Fitting a helical minibinder to an FCD domain protein

A methionine lies at the heart of this binding site, offering a flexible, oily side chain among the tyrosines, glutamines and arginines of a mostly helical surface. It belongs to our target, an FCD domain-containing protein from Betaproteobacteria. All structures and binding outcomes here are computed predictions, not measurements.

The target sequence, possibly a single domain of the protein: MDQQRFTKTAKGSKEIEERSGLLSSVARRILIMTDGKRSRADLLQTFSINELEEGLARLELLKLVEEVGSNGHGIVSIDQRALSQIRQMMHMSNQQYLAGQLDRFLNEDFAHIHNRAGLEPVLEHWHRLLCDAGHEVTAYAYLRQIKSTLGWDKRAA

The starting minibinder, 64 residues long: SSNMTRREKEAETRRLQGQYRQLSAQLKRVEARGGMGPEKKEEAARYIRGLMRVAQTTMRVLAQ

The predicted pose of the binder on its target:
């Protein structure tokens, strides 16, 4: 939605001041520009669609920004059973195709994911890893299944 | 990948067919398991059927 607007959380404002090193240069620039008034369309004047989507998803994952006036899709909790199944699918693909490179993330970090804003960038990264390993078709099939399980596929809405 | 040879596609398809058969057998064991509540059975079955769909979709796309 080009009309979505974003604002910094208290944590986001602290991150600007303290520069913890958690953010890429692009993500930090996006964080600086979130002021509760700039929409996604406004931000697309400065950032590419890929940069903005990746950066905003990362910022939402880290709880540094939130959508203004929306208790919307990115904040809605994902069912714990669904998250467990997605983790299991990722674990299987990690063993079969990625030589275990996601072991630490799946064991230590995945449990912090609770909503779409947290999950989407993880799925995008995982998809890219599978594609880079030469498994584009498998990556497509997994993502299609996960989005269907979560009801994220619009069915050509 | 986009550069898979015919032989590589055939080998991956055979592997996926074997995986599908293993998942189908696992699904039957879950459905037949005594002492498991219906909610746990459905949760496990849904997960296994999801993996079976991944294998089927992959094989279908590789055949194109």
């Amino acid at each position: 939605m080009d009309q979505q607007r974003f604002t910094k959380t208290a944590k986001g404002s602290k991150e600007i001041e303290e520069r913890s090193g958690l953010l890429s240069s692009v993500a930090r620039r996006i964080l600086i520009m979130t002021d509760g008034k700039r929409s996604r369309a406004d931000l697309l004047q400065t950032f590419s669609i890929n940069e903005l989507e990746e950066g905003l998803a990362r910022l939402e994952l880290l709880k540094l920004v939130e959508e203004v006036g929306s208790n919307g899709h990115g904040i809605v909790s994902i069912d714990q059973r669904a998250l467990s199944q997605i983790r299991q699918m990722m674990h299987m693909s990690n063993q079969q195709y990625l030589a275990g490179q996601l072991d630490r993330f799946l064991n230590e970090d995945f449990a912090h994911i609770h909503n779409r804003a947290g999950l989407e960038p993880v799925l995008e990264h995982w998809h890219r890893l599978l594609c880079d390993a030469g498994h584009e078709v498998t990556a497509y099939a997994y993502l299609r299944q996960i989005k269907s399980t979560l009801g994220w596929d619009k069915r050509a809405a | 990948s986009s550069n898979m040879t015919r032989r590589e596609k055939e080998a991956e398809t055979r592997r996926l067919q074997g995986q599908y058969r293993q998942l189908s057998a696992q699904l039957k064991r879950v459905e037949a398991r005594g002492g498991m509540g219906p909610e746990k059975k459905e949760e496990a079955a849904r997960y296994i059927r999801g993996l079976m769909r991944v294998a089927q979709t992959t094989m279908r796309v590789l055949a194109q």

That methionine is the target's M89. The binder lays its second helix across it, running from target R81 at one end to target V137 at the other, while its first helix reaches target Y97. Each variant is made from, and compared with, the current lead, meaning the best design so far.

The first variant combines E39Y and Y47Q. Binder E39 forms a salt bridge with target R81, and binder Y47 rests against target Q85, Q88 and M89. What is the expected consequence for binding?

Prediction: Binding is about the same. Y39 touches and hydrogen bonds to R81, while Q47 touches Q85 and hydrogen bonds to target S84. Binder R46 also ends up near the like-charged R81. The new contacts may roughly repay those given up, and the starting design remains the lead.

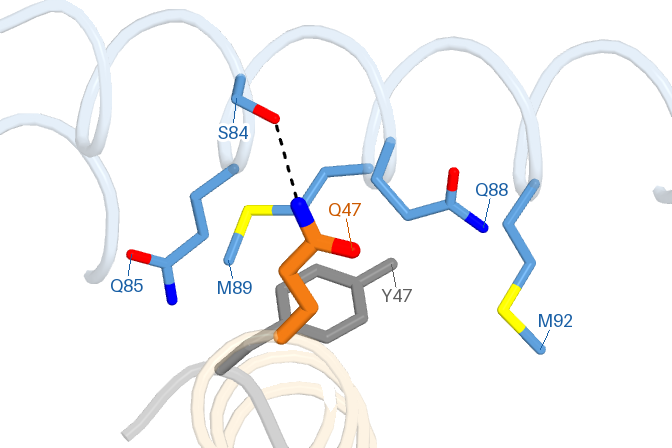
Y47Q near target S84, Q85, Q88 and M89, with the old side chain in gray, the new one in orange and target residues in blue. Only one of the repeated predictions is pictured each time, with dashes for its possible hydrogen bonds; the text counts only contacts that most of the models share.

Binder L62, at the end of the second helix, leans on target V137. Does L62I leave predicted binding intact?

Prediction: No, it impairs binding, so leucine stays. No reliable bound structure emerges. Isoleucine branches closer to the backbone, which may suit this helix end or the contact with V137 less well.

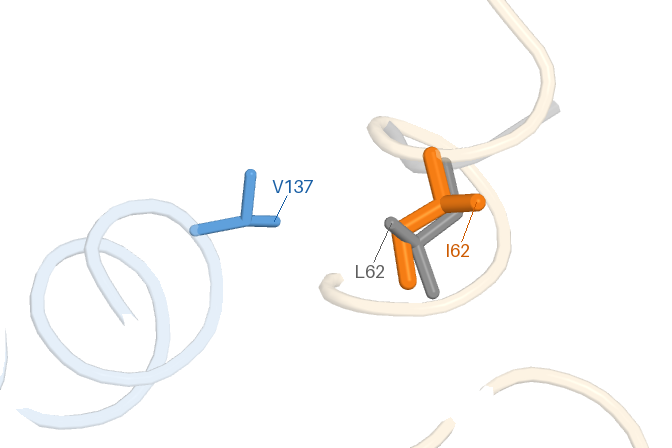
L62I beside target V137.

Y47H puts a smaller ring where the binder's tyrosine meets target Q85, Q88 and M89. Is it a gain, a loss or neutral for modelled binding?

Prediction: Neutral, and it is not kept. H47 still touches Q85 and Q88 and hydrogen bonds to target S84, but leaves M89, while binder E43 stops packing against target R81. As with glutamine here, a polar contact may offset lost packing.

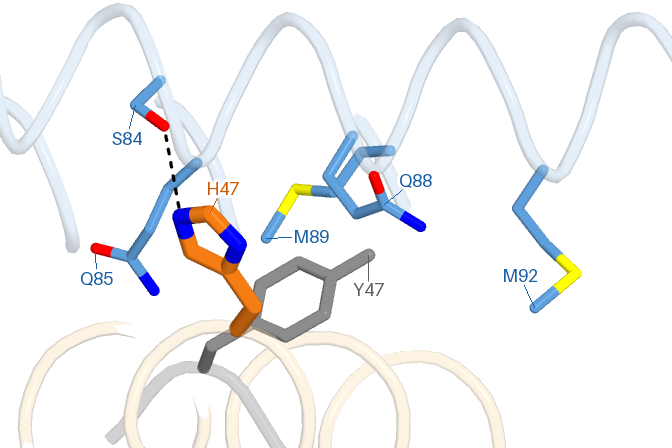
Y47H among target S84, Q85, Q88 and M89.

R46E and G50N come together in the second helix. Binder R46 only grazes target Q85, and binder G50 scarcely reaches target M89 and Q145. Could the pair improve predicted affinity?

Prediction: Yes, affinity improves, and both mutations enter the current lead. E46 forms a salt bridge with target R81 and rests on Q85. N50 fits against M89 and Q145 and hydrogen bonds to the latter. Other contacts shift: binder Q19 gains a hydrogen bond to target Q96, binder L51 reaches target Y142, and binder R53 loses its hydrogen bond to Q145. Both matching the charge and filling the space beside glycine plausibly help, but their shares cannot be separated.

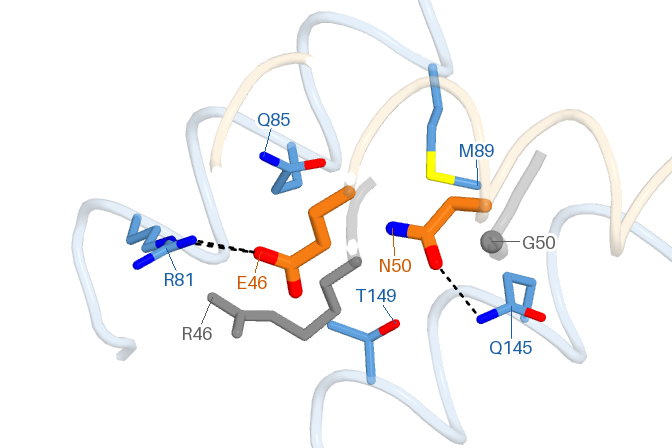
R46E and G50N with target R81, Q85, M89 and Q145.

Binder N50 now engages target M89 and Q145, and binder T57 sits against target A141. Does combining N50L with T57F reduce expected affinity?

Prediction: Yes, it reduces it sharply, and neither mutation is kept. The binder cannot be placed with confidence. Leucine cannot make asparagine's hydrogen bond, and phenylalanine may crowd A141, so either could be responsible.

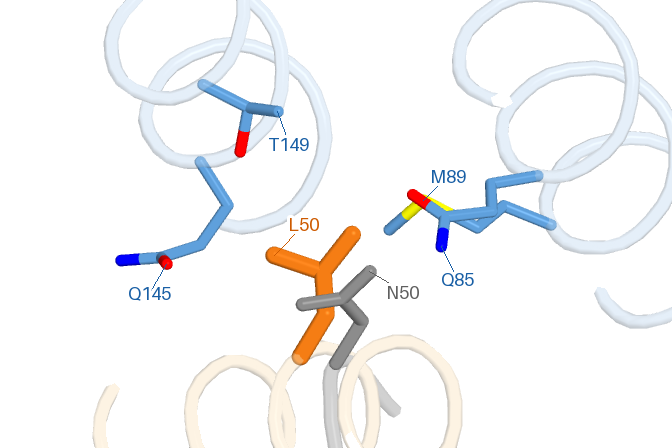
N50L near target Q85, M89, Q145 and T149.

T57D alone swaps the binder threonine touching target A141 for an acid of similar size. How does modelled binding respond?

Prediction: Binding is greatly reduced, so T57 stays. There is no dependable structure to inspect, but pressing a charge against alanine's methyl group is probably costly, even with target R144 nearby.

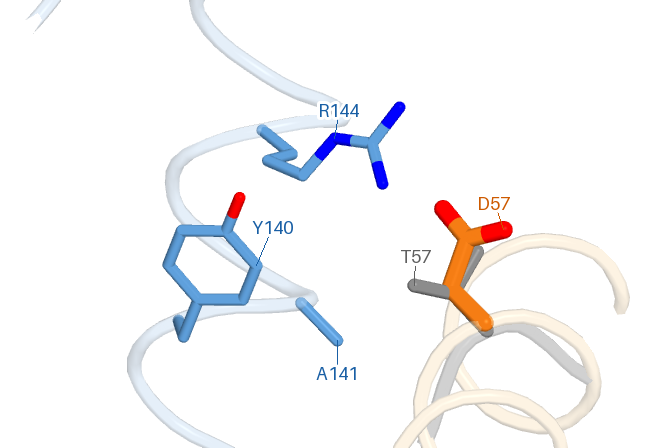
T57D beside target Y140, A141 and R144.

Binder V54 nestles among target A141, Y142 and Q145. Does predicted binding hold up under V54Y?

Prediction: No, it is severely impaired, and valine remains. The variant has no convincing bound arrangement. A space that suits compact valine is likely too tight for a tyrosine ring.

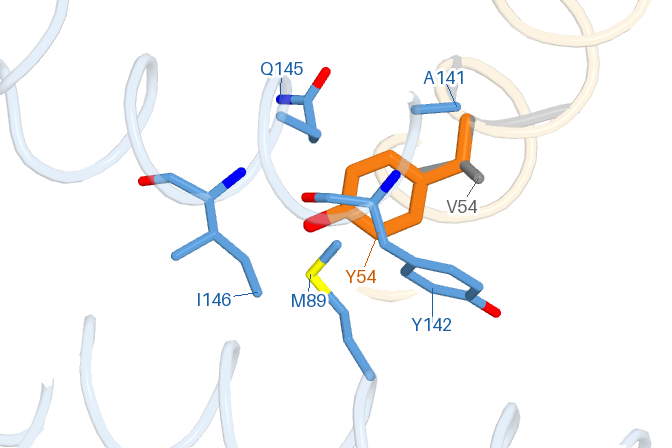
V54Y laid onto the earlier design's pose, with target M89, A141, Y142 and Q145.

On the first helix, binder Q19 hydrogen bonds to target Q96. Should Q19F count as a gain, a loss or neutral in computed binding?

Prediction: A large gain, and F19 joins the current lead. Its ring lies against target M92 and Q96, and binder E12 picks up a hydrogen bond to target Y97. Aromatic rings pair well with methionine, and covering that nonpolar surface probably outweighs a hydrogen bond that water could also supply.

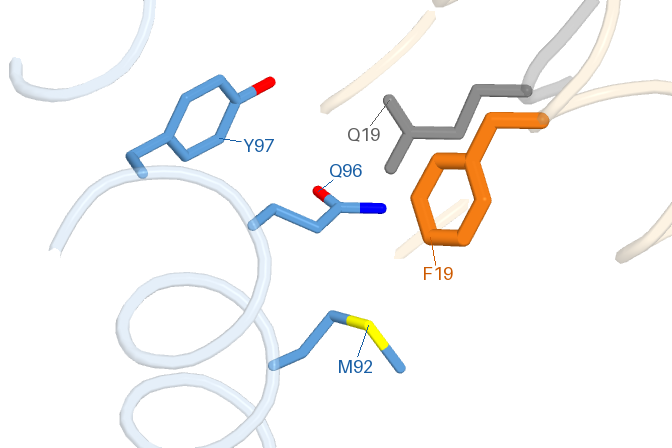
Q19F with target M92, Q96 and Y97.

F19M replaces that binder ring, which covers target M92 and Q96, with a flexible nonpolar chain. Would it improve expected affinity?

Prediction: No, affinity drops steeply, and F19 is retained. M19 makes no lasting contact with the target. Since both glutamine and methionine fare worse, the position seems to need a broad, rigid face as well as oiliness.

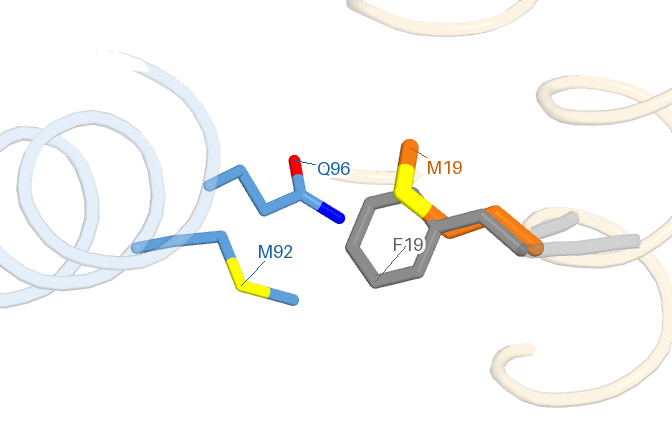
F19M near target M92 and Q96.

Back on the second helix, binder T58 touches target V137. Does T58M lower modelled affinity?

Prediction: Yes, by a wide margin, so threonine stays. No trustworthy complex is available to show why, though the longer methionine may lack room where the helix passes close to the target.

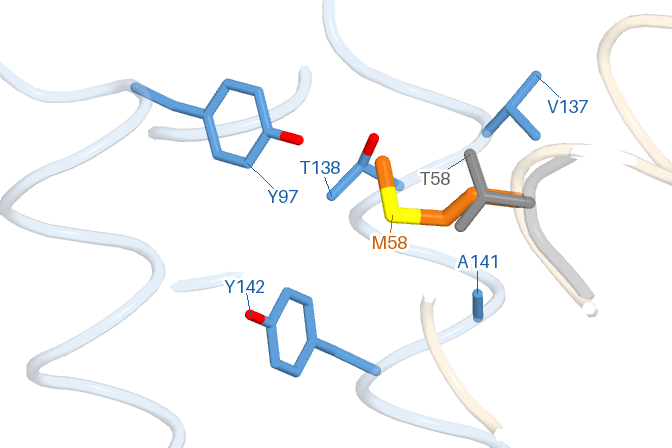
T58M laid onto the earlier design's pose, with target Y97, V137, T138, A141 and Y142.

Binder V61, a turn farther along, also contacts target V137. What does V61L do to predicted binding?

Prediction: Binding is enhanced, and L61 is carried into the current lead. It keeps V137 and also reaches target Y140. The longer side chain probably buries more nonpolar surface, and leucine's greater liking for helices may contribute.

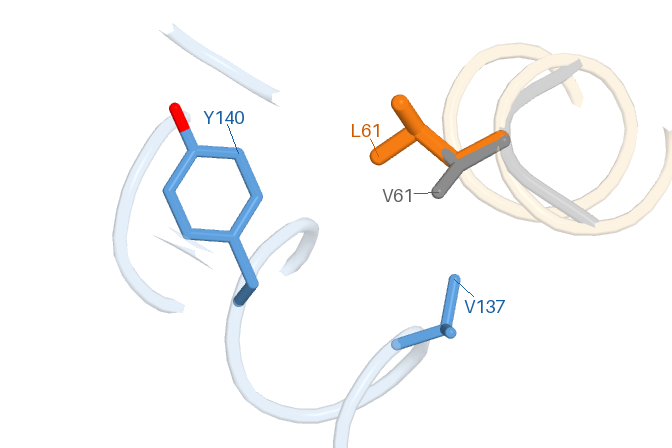
V61L with target V137 and Y140, the old binder laid onto the new pose.

T57Y and L62V alter the binder residues resting on target A141 and V137, respectively. Do they leave expected binding intact?

Prediction: No, they impair it heavily, and both are dropped. Y57 touches target Y140, A141 and R144 and hydrogen bonds to R144, while V62 still meets V137. Binder E12 loses its hydrogen bond to target Y97, but the contacts hardly explain so large a fall. Other substitutions at both positions also fare poorly, so neither mutation can take sole blame.

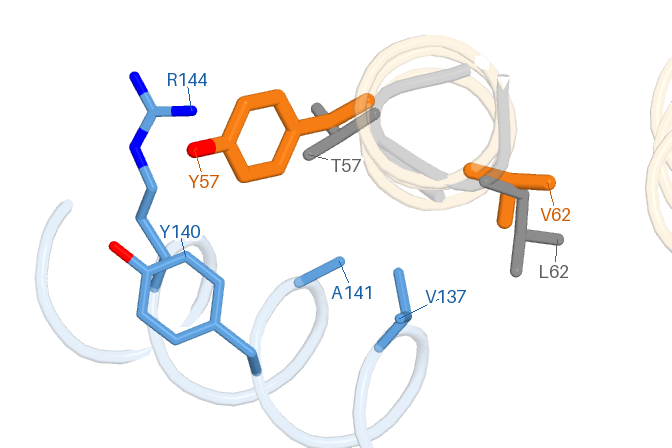
T57Y and L62V with target V137, Y140, A141 and R144.

Binder Q64, in the terminal loop, only brushes target E54 and R58. Is Q64G a gain, a loss or neutral for computed binding?

Prediction: Neutral, and the lead is unchanged. G64 has just a glancing contact with R58, suggesting that this tail contributes little.

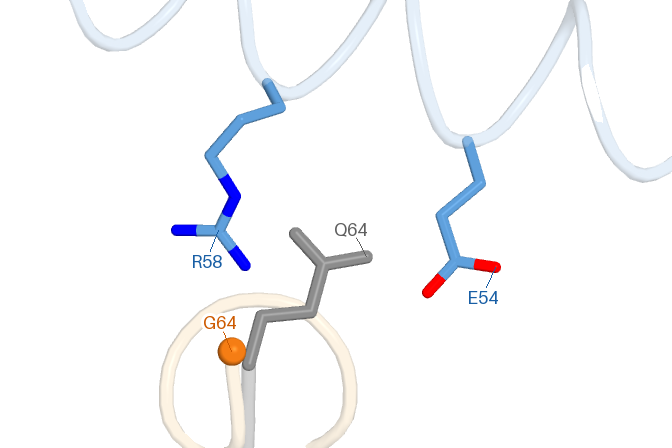
Q64G near target E54 and R58.

Binder R60, late in the second helix, makes marginal contact with target E54. Might R60N improve predicted affinity?

Prediction: No, affinity is steady, and R60 stays. N60 has no persistent partner on the target, and the arginine apparently has little to lose.

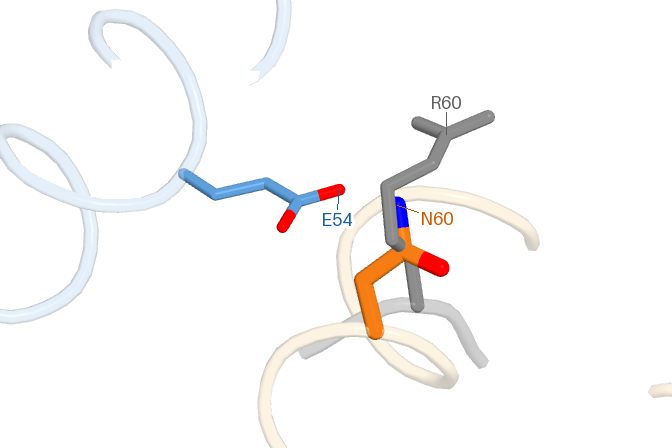
R60N near target E54.

N50H places a ring where the binder's asparagine touches target M89 and hydrogen bonds to target Q145. Does it reduce modelled affinity?

Prediction: Yes, drastically, so N50 remains. The bound arrangement is uncertain. Histidine can form hydrogen bonds, but its size or geometry may not fit. A need for a small polar group would also agree with the earlier variant containing N50L.

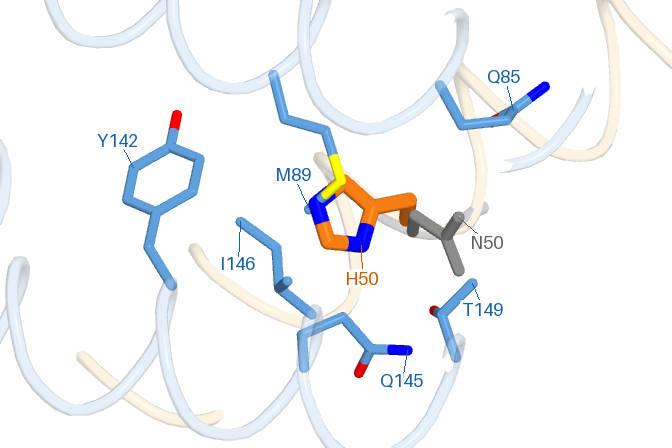
N50H laid onto the earlier design's pose, with target Q85, M89, Y142 and Q145.

R53E reverses the charge of a binder residue lying alongside target Q145. What follows for expected binding?

Prediction: Binding is essentially unaltered, and the mutation is not kept. E53 still lies against Q145, while binder R60 comes near the like-charged target R144. The contact at position 53 probably depends more on the side chain's carbon stem than on its charge.

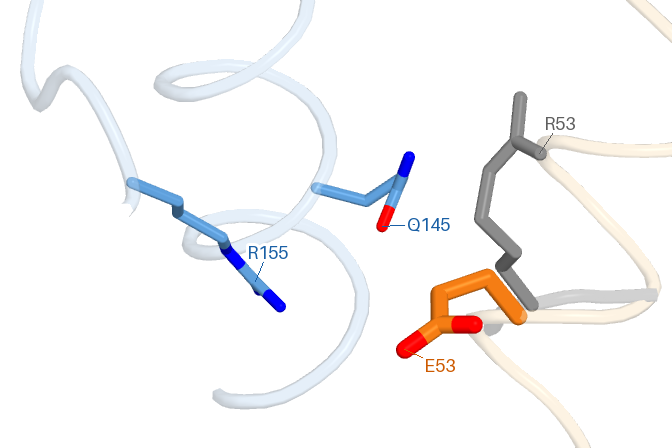
R53E with target Q145 and R155.

Binder E43 rests against target R81 and shares a backbone hydrogen bond with target Q85. Does E43Q preserve predicted binding?

Prediction: Yes, it is essentially untouched, and the lead keeps E43. Q43 makes the same contacts, so the negative charge appears dispensable.

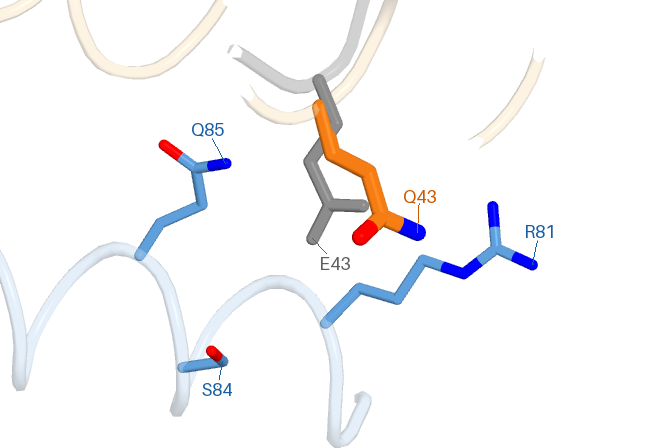
E43Q beside target R81, S84 and Q85.

The best design overall carries Q19F, R46E, G50N and V61L. It is predicted to bind far better than the start, with a confidently modelled interface.

Its sequence: SSNMTRREKEAETRRLQGFYRQLSAQLKRVEARGGMGPEKKEEAAEYIRNLMRVAQTTMRLLAQ

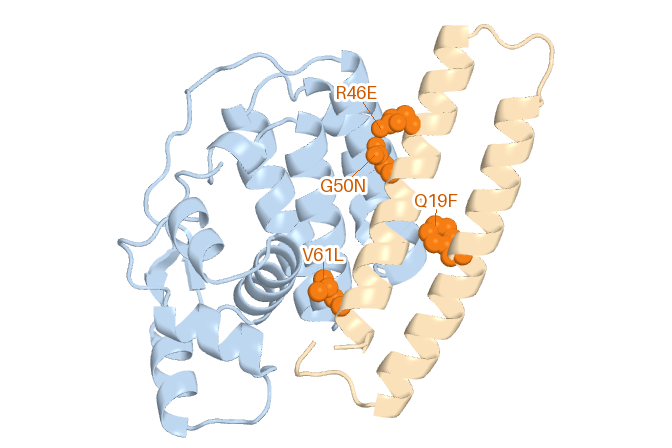
The final complex, with the target in pale blue, the binder in pale orange and the side chains that differ from the start as orange spheres.

For this target, the predictions favor a closely fitted second helix supported by an aromatic contact from the first. On the first helix, that means F19 against target M92 and Q96, with binder E12 and R15 hydrogen bonding to target Y97. The middle of the second helix does best with compact side chains: N50 at target M89 and Q145, V54 among target A141, Y142 and Q145, T57 on target A141, and T58 on target V137 and T138. Leucines complete the packing, with binder L61 and L62 around target V137 and the untested L51 against target M89, M92 and Y142.

Binder E46 arrives in the same favorable step as N50, but its salt bridge is not among the final contacts, so its own value is uncertain. Binder positions 39, 43, 47, 53, 60 and 64 tolerate the substitutions tried. The predictions argue against giving up the ring at 19, enlarging 50, 54 or 58, placing an acid or possibly a large ring at 57, and trading leucine at 62 for a side chain that branches next to the backbone.